A nanobody against a bacterial phage envelope protein

This site on the phage envelope protein, a bacterial target, posed a problem of mixed chemistry. Nonpolar and aromatic target residues, including L78, M91, W103, M112 and F114, lay alongside H11, Y35 and H81, whose polar groups generally need partners when buried. The acidic D8 and E9 and the basic K16 and K18 added charges of both signs.

Target sequence: MFTLQQIDELHARLGKAKTLALYVRSLHAIGVEHYESYVADGHSEYFGKDGYTIVSPPVHNPLVIADVSQPESFLQHLRRHELGETGYMDMSRGLAESGIEKWSVDAVGMTMTFYDMAGNAMLVNEIS

Starting nanobody: QVQLVETGGGLVQPGGSLRLSCAASGFTFSDYIMGWARQVPGKGLEWVSYILPTDNTFYQDSVKGRFTISRDNAKSTVYLQMNSLKPEDTAVYYCATGDDGRGGFGTDDSWGQGTQVTVSS

All structures and binding effects described here came from computational prediction, not from measurement. Residues are numbered sequentially along each chain, not by an antibody convention, and every substitution was made in the binder.

Trial 1 made R102K/D108S in CDR3. R102 had formed a salt bridge with target D8, lain against L4, I7, H11 and S56, and made backbone hydrogen bonds with Y23 and Y46. Binder D108 had paired with target K16. The predicted effect relative to the start was negative, and the variant could not be placed reliably. Disturbed charge pairing may have been responsible, though neither substitution was tested alone.

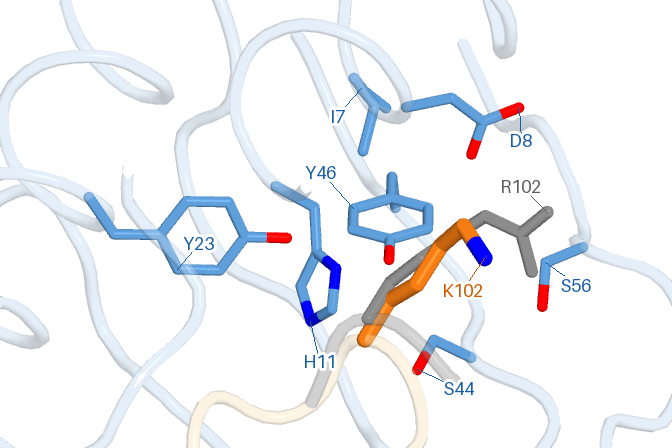
R102K is shown with the old side chain gray, the new one orange, and target residues including D8, H11 and Y23 blue. These views use one predicted model apiece and draw its polar contacts as dashes; only those that persist from model to model count as bonds in the text.

Trial 2 introduced G104L/F105Q further along CDR3. G104 had grazed the target around H11 and G15, while F105 had sat among target L78, H81, M91, W103, M112 and F114. This pair had a negative predicted effect and gave no dependable binding mode. Leucine may have crowded the loop, or glutamine's amide may have suited the largely nonpolar pocket poorly.

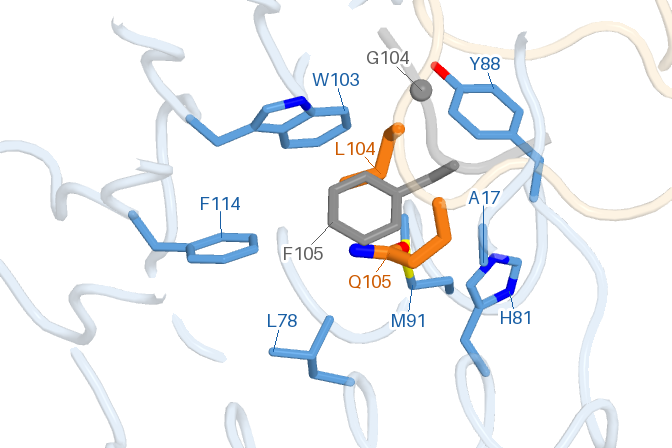
G104L/F105Q is overlaid on the earlier pose, near target A17, H81, M91 and W103.

In trial 3, Y50N/F105W enlarged that same pocket residue and replaced a CDR2 tyrosine that had lightly touched target D8 and P57. The predicted effect was negative. No trustworthy arrangement emerged, so crowding by tryptophan remained only a possible cause.

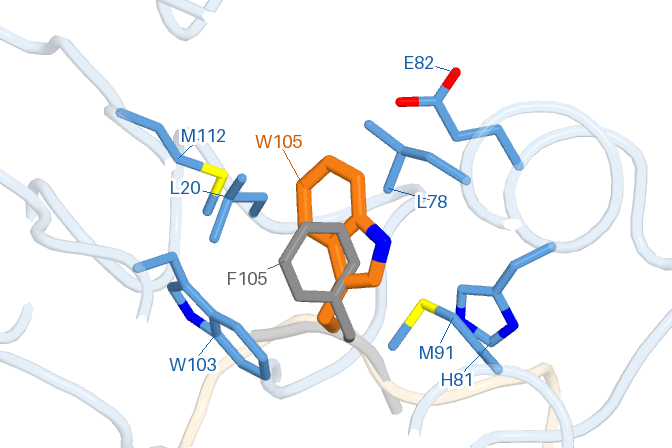
F105W is shown with target L78, H81, M91, W103 and M112.

Trial 4 combined Y50V/D100L/G103L. Y50 had been marginal, but in CDR3, D100 had hydrogen-bonded to target H11 and Y88, and the G103 backbone to target Y35 and W103. The effect was predicted to be negative, leaving the start as the best design so far. The variant's position was uncertain. Leucine cannot make aspartate's side-chain hydrogen bonds or adopt all of glycine's backbone shapes, and either limit could have mattered.

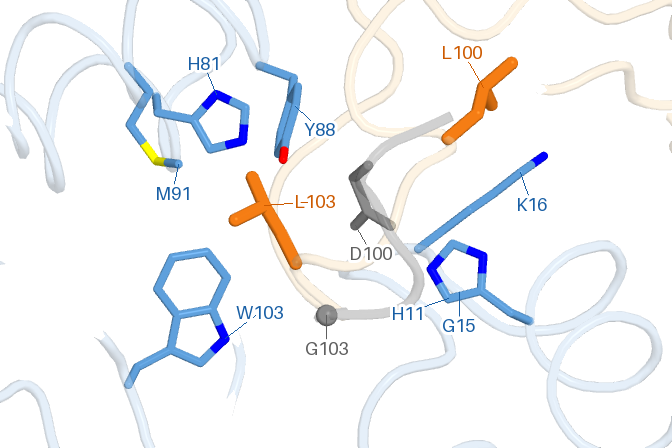
D100L/G103L is shown with target H11, H81, Y88 and W103.

Trial 5 tested D31L/D100N/R102P. D31 in CDR1 had only brushed target H60, D100 had engaged target H11 and Y88, and R102 had held the salt bridge to target D8. The predicted effect was positive, and all three substitutions were carried forward.

The binder shifted on the target. P102 rested against target G42, V59 and Y88, N100 kept a hydrogen bond to target H11, and L31 found no lasting partner. Binder I33 moved from target V59 to A12, which binder Y50 also reached. Binder F58 moved from target P57 to E9, and binder Y32 left target M89. Proline may have stiffened CDR3 in a useful shape, but its contribution was not isolated.

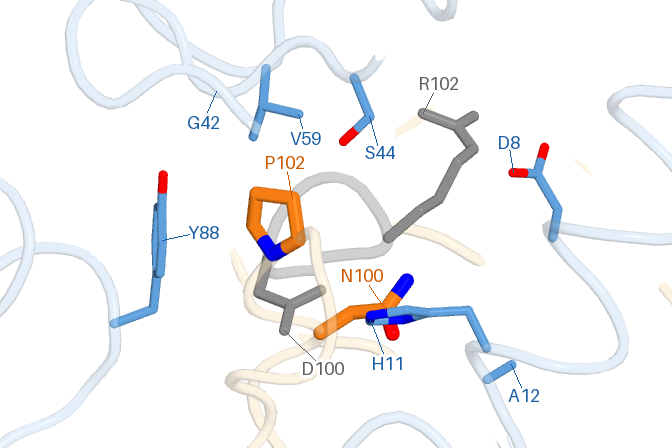
D100N/R102P is shown with target D8, H11, G42, V59 and Y88.

Trial 6 applied L31I/F58D/F105H. L31 had lacked a steady contact, F58 in CDR2 had leaned on target E9, and F105 had occupied the pocket. Against the best design so far, the predicted effect was negative. I31 reached target V59, Y88 and M89, but D58 held no contact, and H105 lacked phenylalanine's contacts with target G15, L78 and F114. An acid near target E9 and a polar ring in the pocket were both plausible costs.

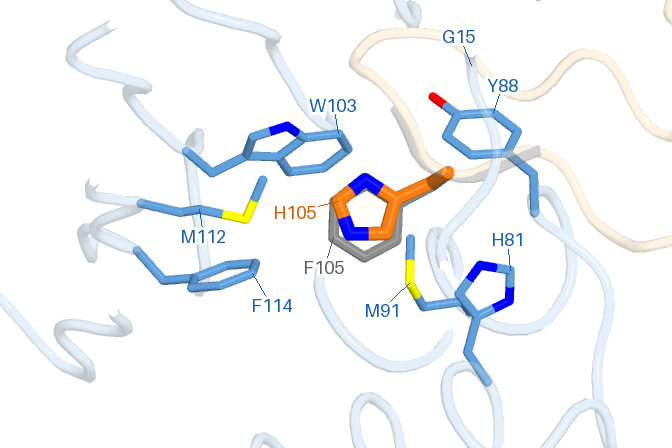
F105H is shown with target H81, M91, W103, M112 and F114.

Trial 7 altered CDR3 with D99S/G101L/F105A. D99 had touched target Y88 and hydrogen-bonded to its backbone, the G101 backbone had bonded to target H11, and F105 had filled the pocket. The predicted effect was strongly negative, with no credible placement of the binder. Leucine may have distorted the loop while the shorter side chains gave up contact.

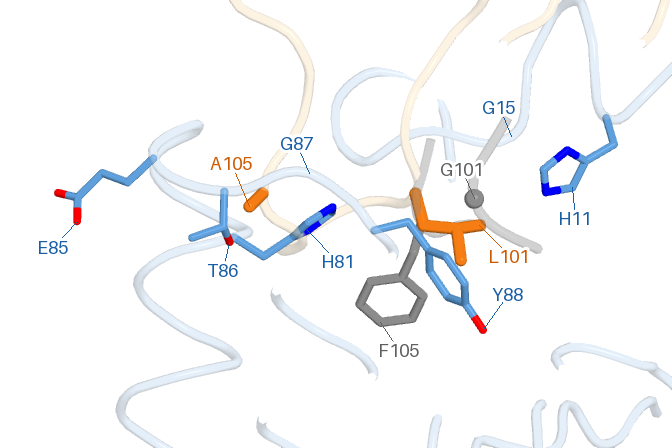
G101L/F105A is overlaid on the earlier pose, near target H11, H81 and Y88.

Trial 8 paired L52I/G98N. L52 in CDR2 had rested on target D8, whereas G98 in CDR3 had made no consistent contact. The predicted effect was positive, and both were kept. I52 stayed against target D8, which binder F58 now also touched, and N98 grazed target A12 and K16. The branched isoleucine may have seated CDR2 better, although such small contact changes did not clearly explain the gain.

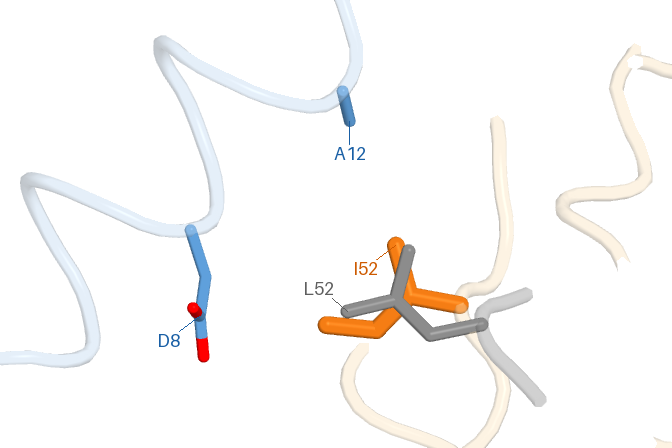
L52I is shown with target D8 and A12.

Trial 9 made Y50R/G106D/D108S. Y50 had covered target A12, G106 in CDR3 had shared a main-chain hydrogen bond with target G15, and D108 had skimmed target K16 and K18. A large negative effect was predicted, and the complex had no well-defined geometry. Arginine near target R13, or a carboxylate beside the backbone pairing, could have been unfavorable.

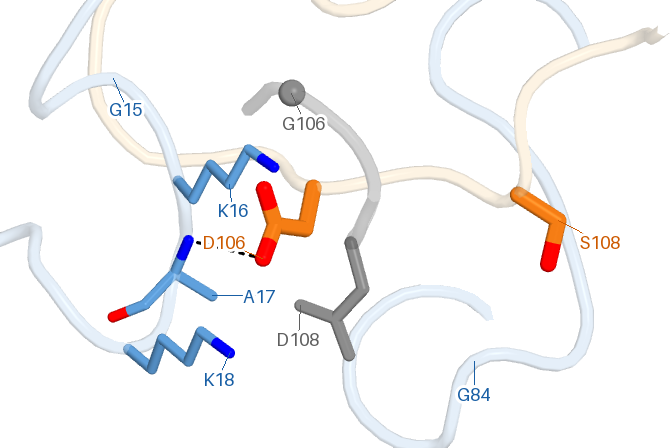
G106D/D108S is shown with target G15, K16, A17 and K18.

Trial 10 tested D99E alone, lengthening the CDR3 acid that had hydrogen-bonded to the backbone of target Y88. Its predicted effect was positive, and it joined the best design so far. E99 lay against target G87 and Y88 and bonded to the backbones of Y88 and M89. The extra methylene probably gave the carboxylate better reach, outweighing the lost contacts of binder N100 with target H11 and binder P102 with target G42.

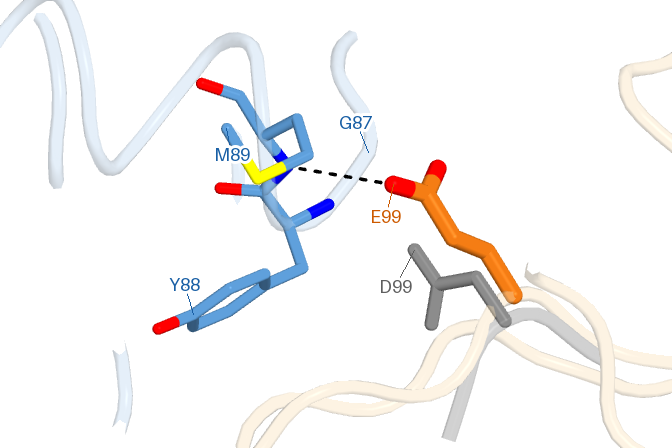
D99E is shown with target G87, Y88 and M89.

In trial 11, F105T/G106S replaced the pocket phenylalanine and its neighbor, both of which had paired with the backbone of target G15. The predicted effect was about neutral, and the pair was not adopted. The backbone bonds to target G15 and H81 survived, T105 packed against only target M91 and W103, and binder P102 regained target G42. In this combination the aromatic ring was dispensable, perhaps because threonine preserved the loop's shape and some packing.

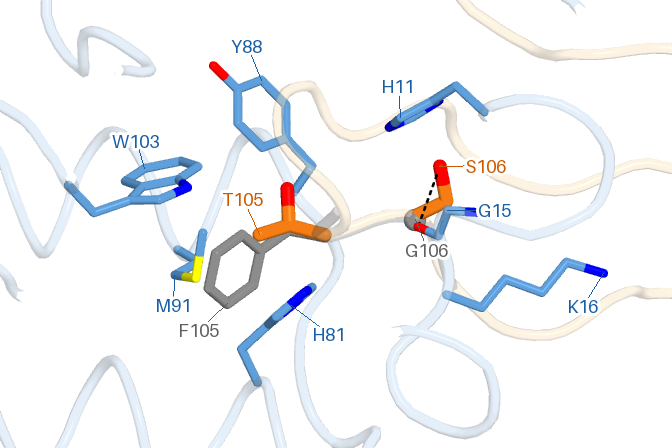
F105T/G106S is shown with target G15, H81, M91 and W103.

Trial 12 changed CDR1 with L31D/I33L. L31 had remained without a stable partner, and I33 had pressed on target A12. The predicted effect was strongly negative. L33 still met target A12, D31 grazed target V59 and M89, and binder P102 reached target G42. However, binder Y50 lost target R13, and binder F105 lost its backbone bond to target H81. The loops may have been reseated, but the contacts did not account for so large a penalty.

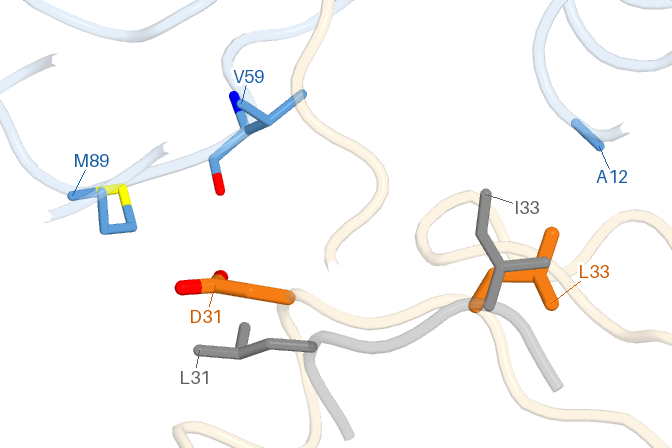
L31D/I33L is shown with target A12, V59 and M89.

Trial 13 introduced N98H/G101P in CDR3, where N98 had just reached target K16 and the G101 backbone had bonded to target H11. The negative predicted effect was large, and no reliable complex was found. Proline lacks a backbone NH and restricts the chain, so it may have disrupted a turn that depended on glycine. Histidine could also have contributed.

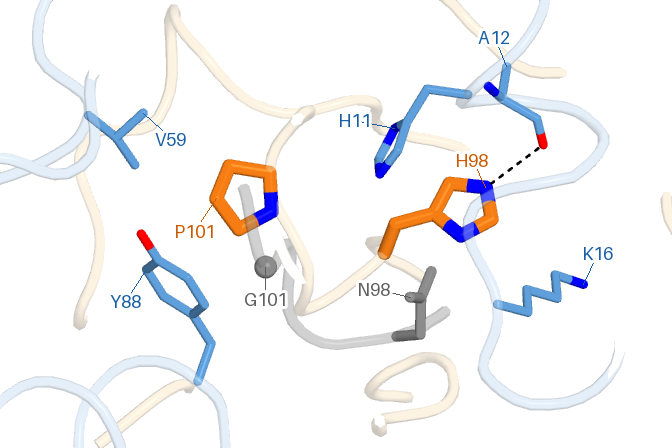
N98H/G101P is shown with target H11, A12 and K16.

Trial 14 combined Y50I/G106A. Y50 had lain across target A12 and R13, and G106 had bonded to target G15 through the main chain. The predicted effect came out positive, and both were retained. I50 and A106 kept those same contacts, which left the gain unexplained. Isoleucine may have fitted the helix more compactly, or alanine may have reduced the loop's flexibility.

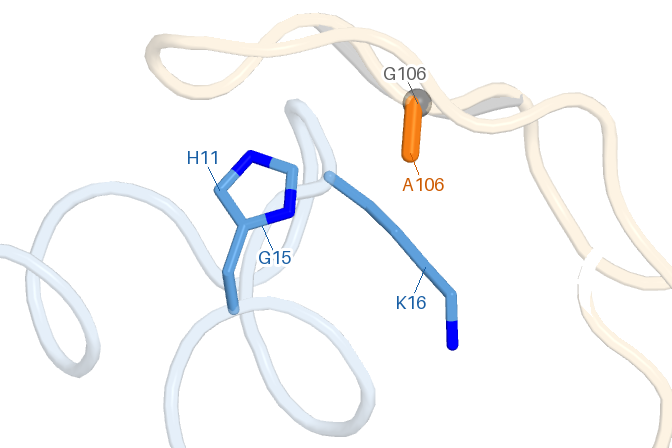
G106A is shown with target H11, G15 and K16.

Trial 15 made the single CDR3 substitution P102D, replacing the ring that had rested on target V59 and Y88. The predicted effect was strongly negative, and the binder could no longer be placed with confidence. Aspartate probably cost both backbone restraint and nonpolar contact, while adding a charge that would be expensive to bury.

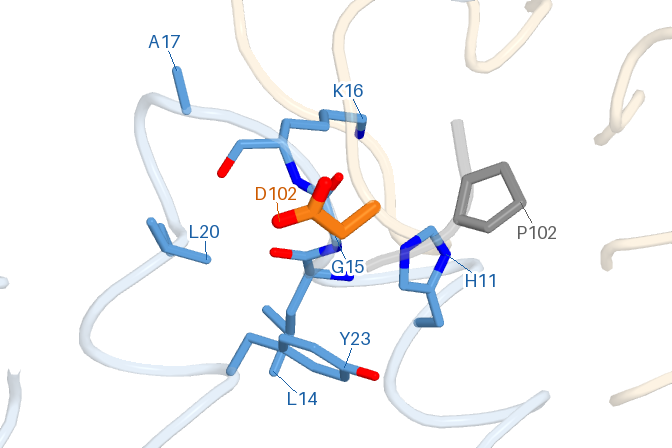
P102D is overlaid on the earlier pose, near target H11, L14, K16 and Y23.

Trial 16 applied I50V/N56Q/G103L. In CDR2, I50 had contacted target A12 and R13, and N56 had brushed target D8. The G103 backbone had bonded to target H11, Y35 and W103. The prediction was a large negative effect, with no settled binding mode. As in trial 4, leucine may not have fitted where the main chain approached the target so closely, though both trials also put valine at binder position 50.

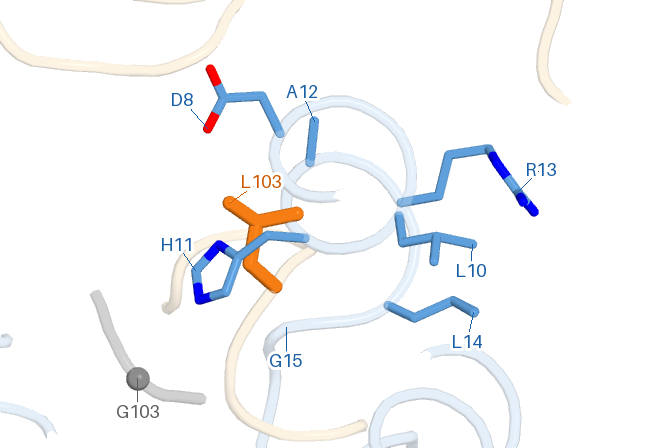
G103L is overlaid on the earlier pose, near target D8, H11, A12 and G15.

Trial 17 tested A106F/D108S in CDR3. A106 had paired with the backbone of target G15, and D108 had made glancing contact with target K16 and K18. The predicted effect was strongly negative. F106 only grazed the target, and S108 had no steady partner. The backbone bonds from binder positions 105 and 106 to target G15 disappeared, as did that from binder G103 to target W103. Binder P102 moved from target V59 to W103, and binder D109 came to rest against target K16. The bulky ring probably pushed the loop out of register.

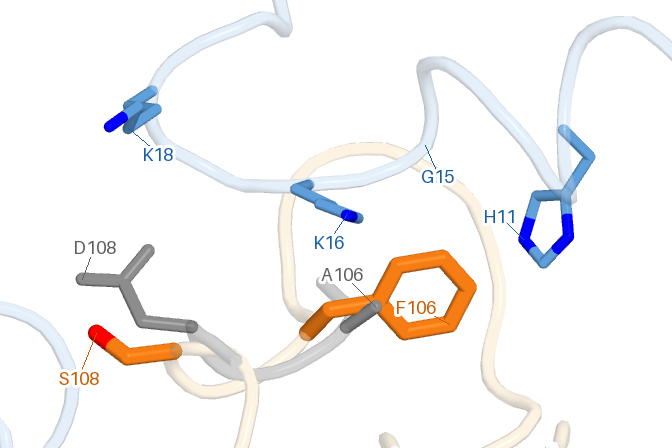
A106F/D108S is shown with target H11, G15, K16 and K18.

The best design overall came from trial 14 and carried D31L/Y50I/L52I/G98N/D99E/D100N/R102P/G106A. Relative to the start, the predicted effect was strongly positive, and the interface was modelled with confidence.

Final nanobody: QVQLVETGGGLVQPGGSLRLSCAASGFTFSLYIMGWARQVPGKGLEWVSIIIPTDNTFYQDSVKGRFTISRDNAKSTVYLQMNSLKPEDTAVYYCATNENGPGGFATDDSWGQGTQVTVSS

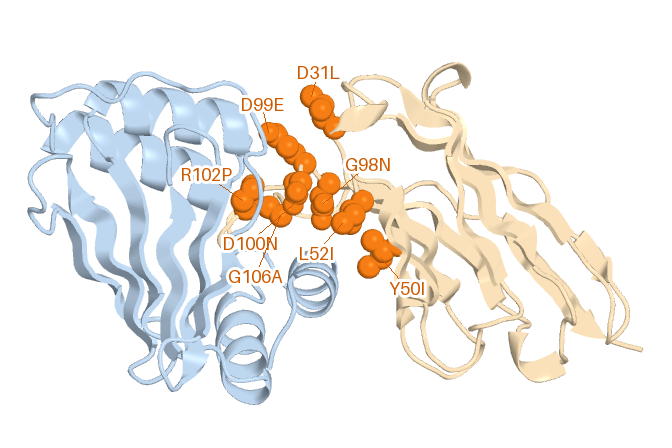
The final complex is shown with the target pale blue, the binder pale orange, and side chains that differ from the start as orange spheres.

The predictions favored a binder whose CDR3 main chain lay close against the target. Glycines at binder positions 101, 103 and 104 bonded to target H11, with G103 also reaching target Y35 and W103, while positions 105 and 106 paired with target G15. Around this loop, they favored glutamate at 99 to reach the backbone of target Y88 and M89, proline at 102 against target V59 and Y88, and a small residue such as alanine at 106. Phenylalanine at 105 filled the nonpolar pocket, although threonine was tolerated alongside serine at 106. Binder I33, I50, I52 and F58 supplied nonpolar side chains along the target helix bearing D8, E9, A12 and R13, and binder D109 formed a salt bridge with target K16.

The clearest thing to avoid in the binder, according to the predictions, was aspartate in place of P102. Other warnings rested on combined substitutions and were less certain: leucine or proline in place of the loop glycines, a bulky or acidic residue at 106, glutamine, histidine, tryptophan or alanine at 105, serine at 108, and the L31D/I33L pair. The favored designs added reach or compact packing while keeping the CDR3 backbone hydrogen-bonded to the target.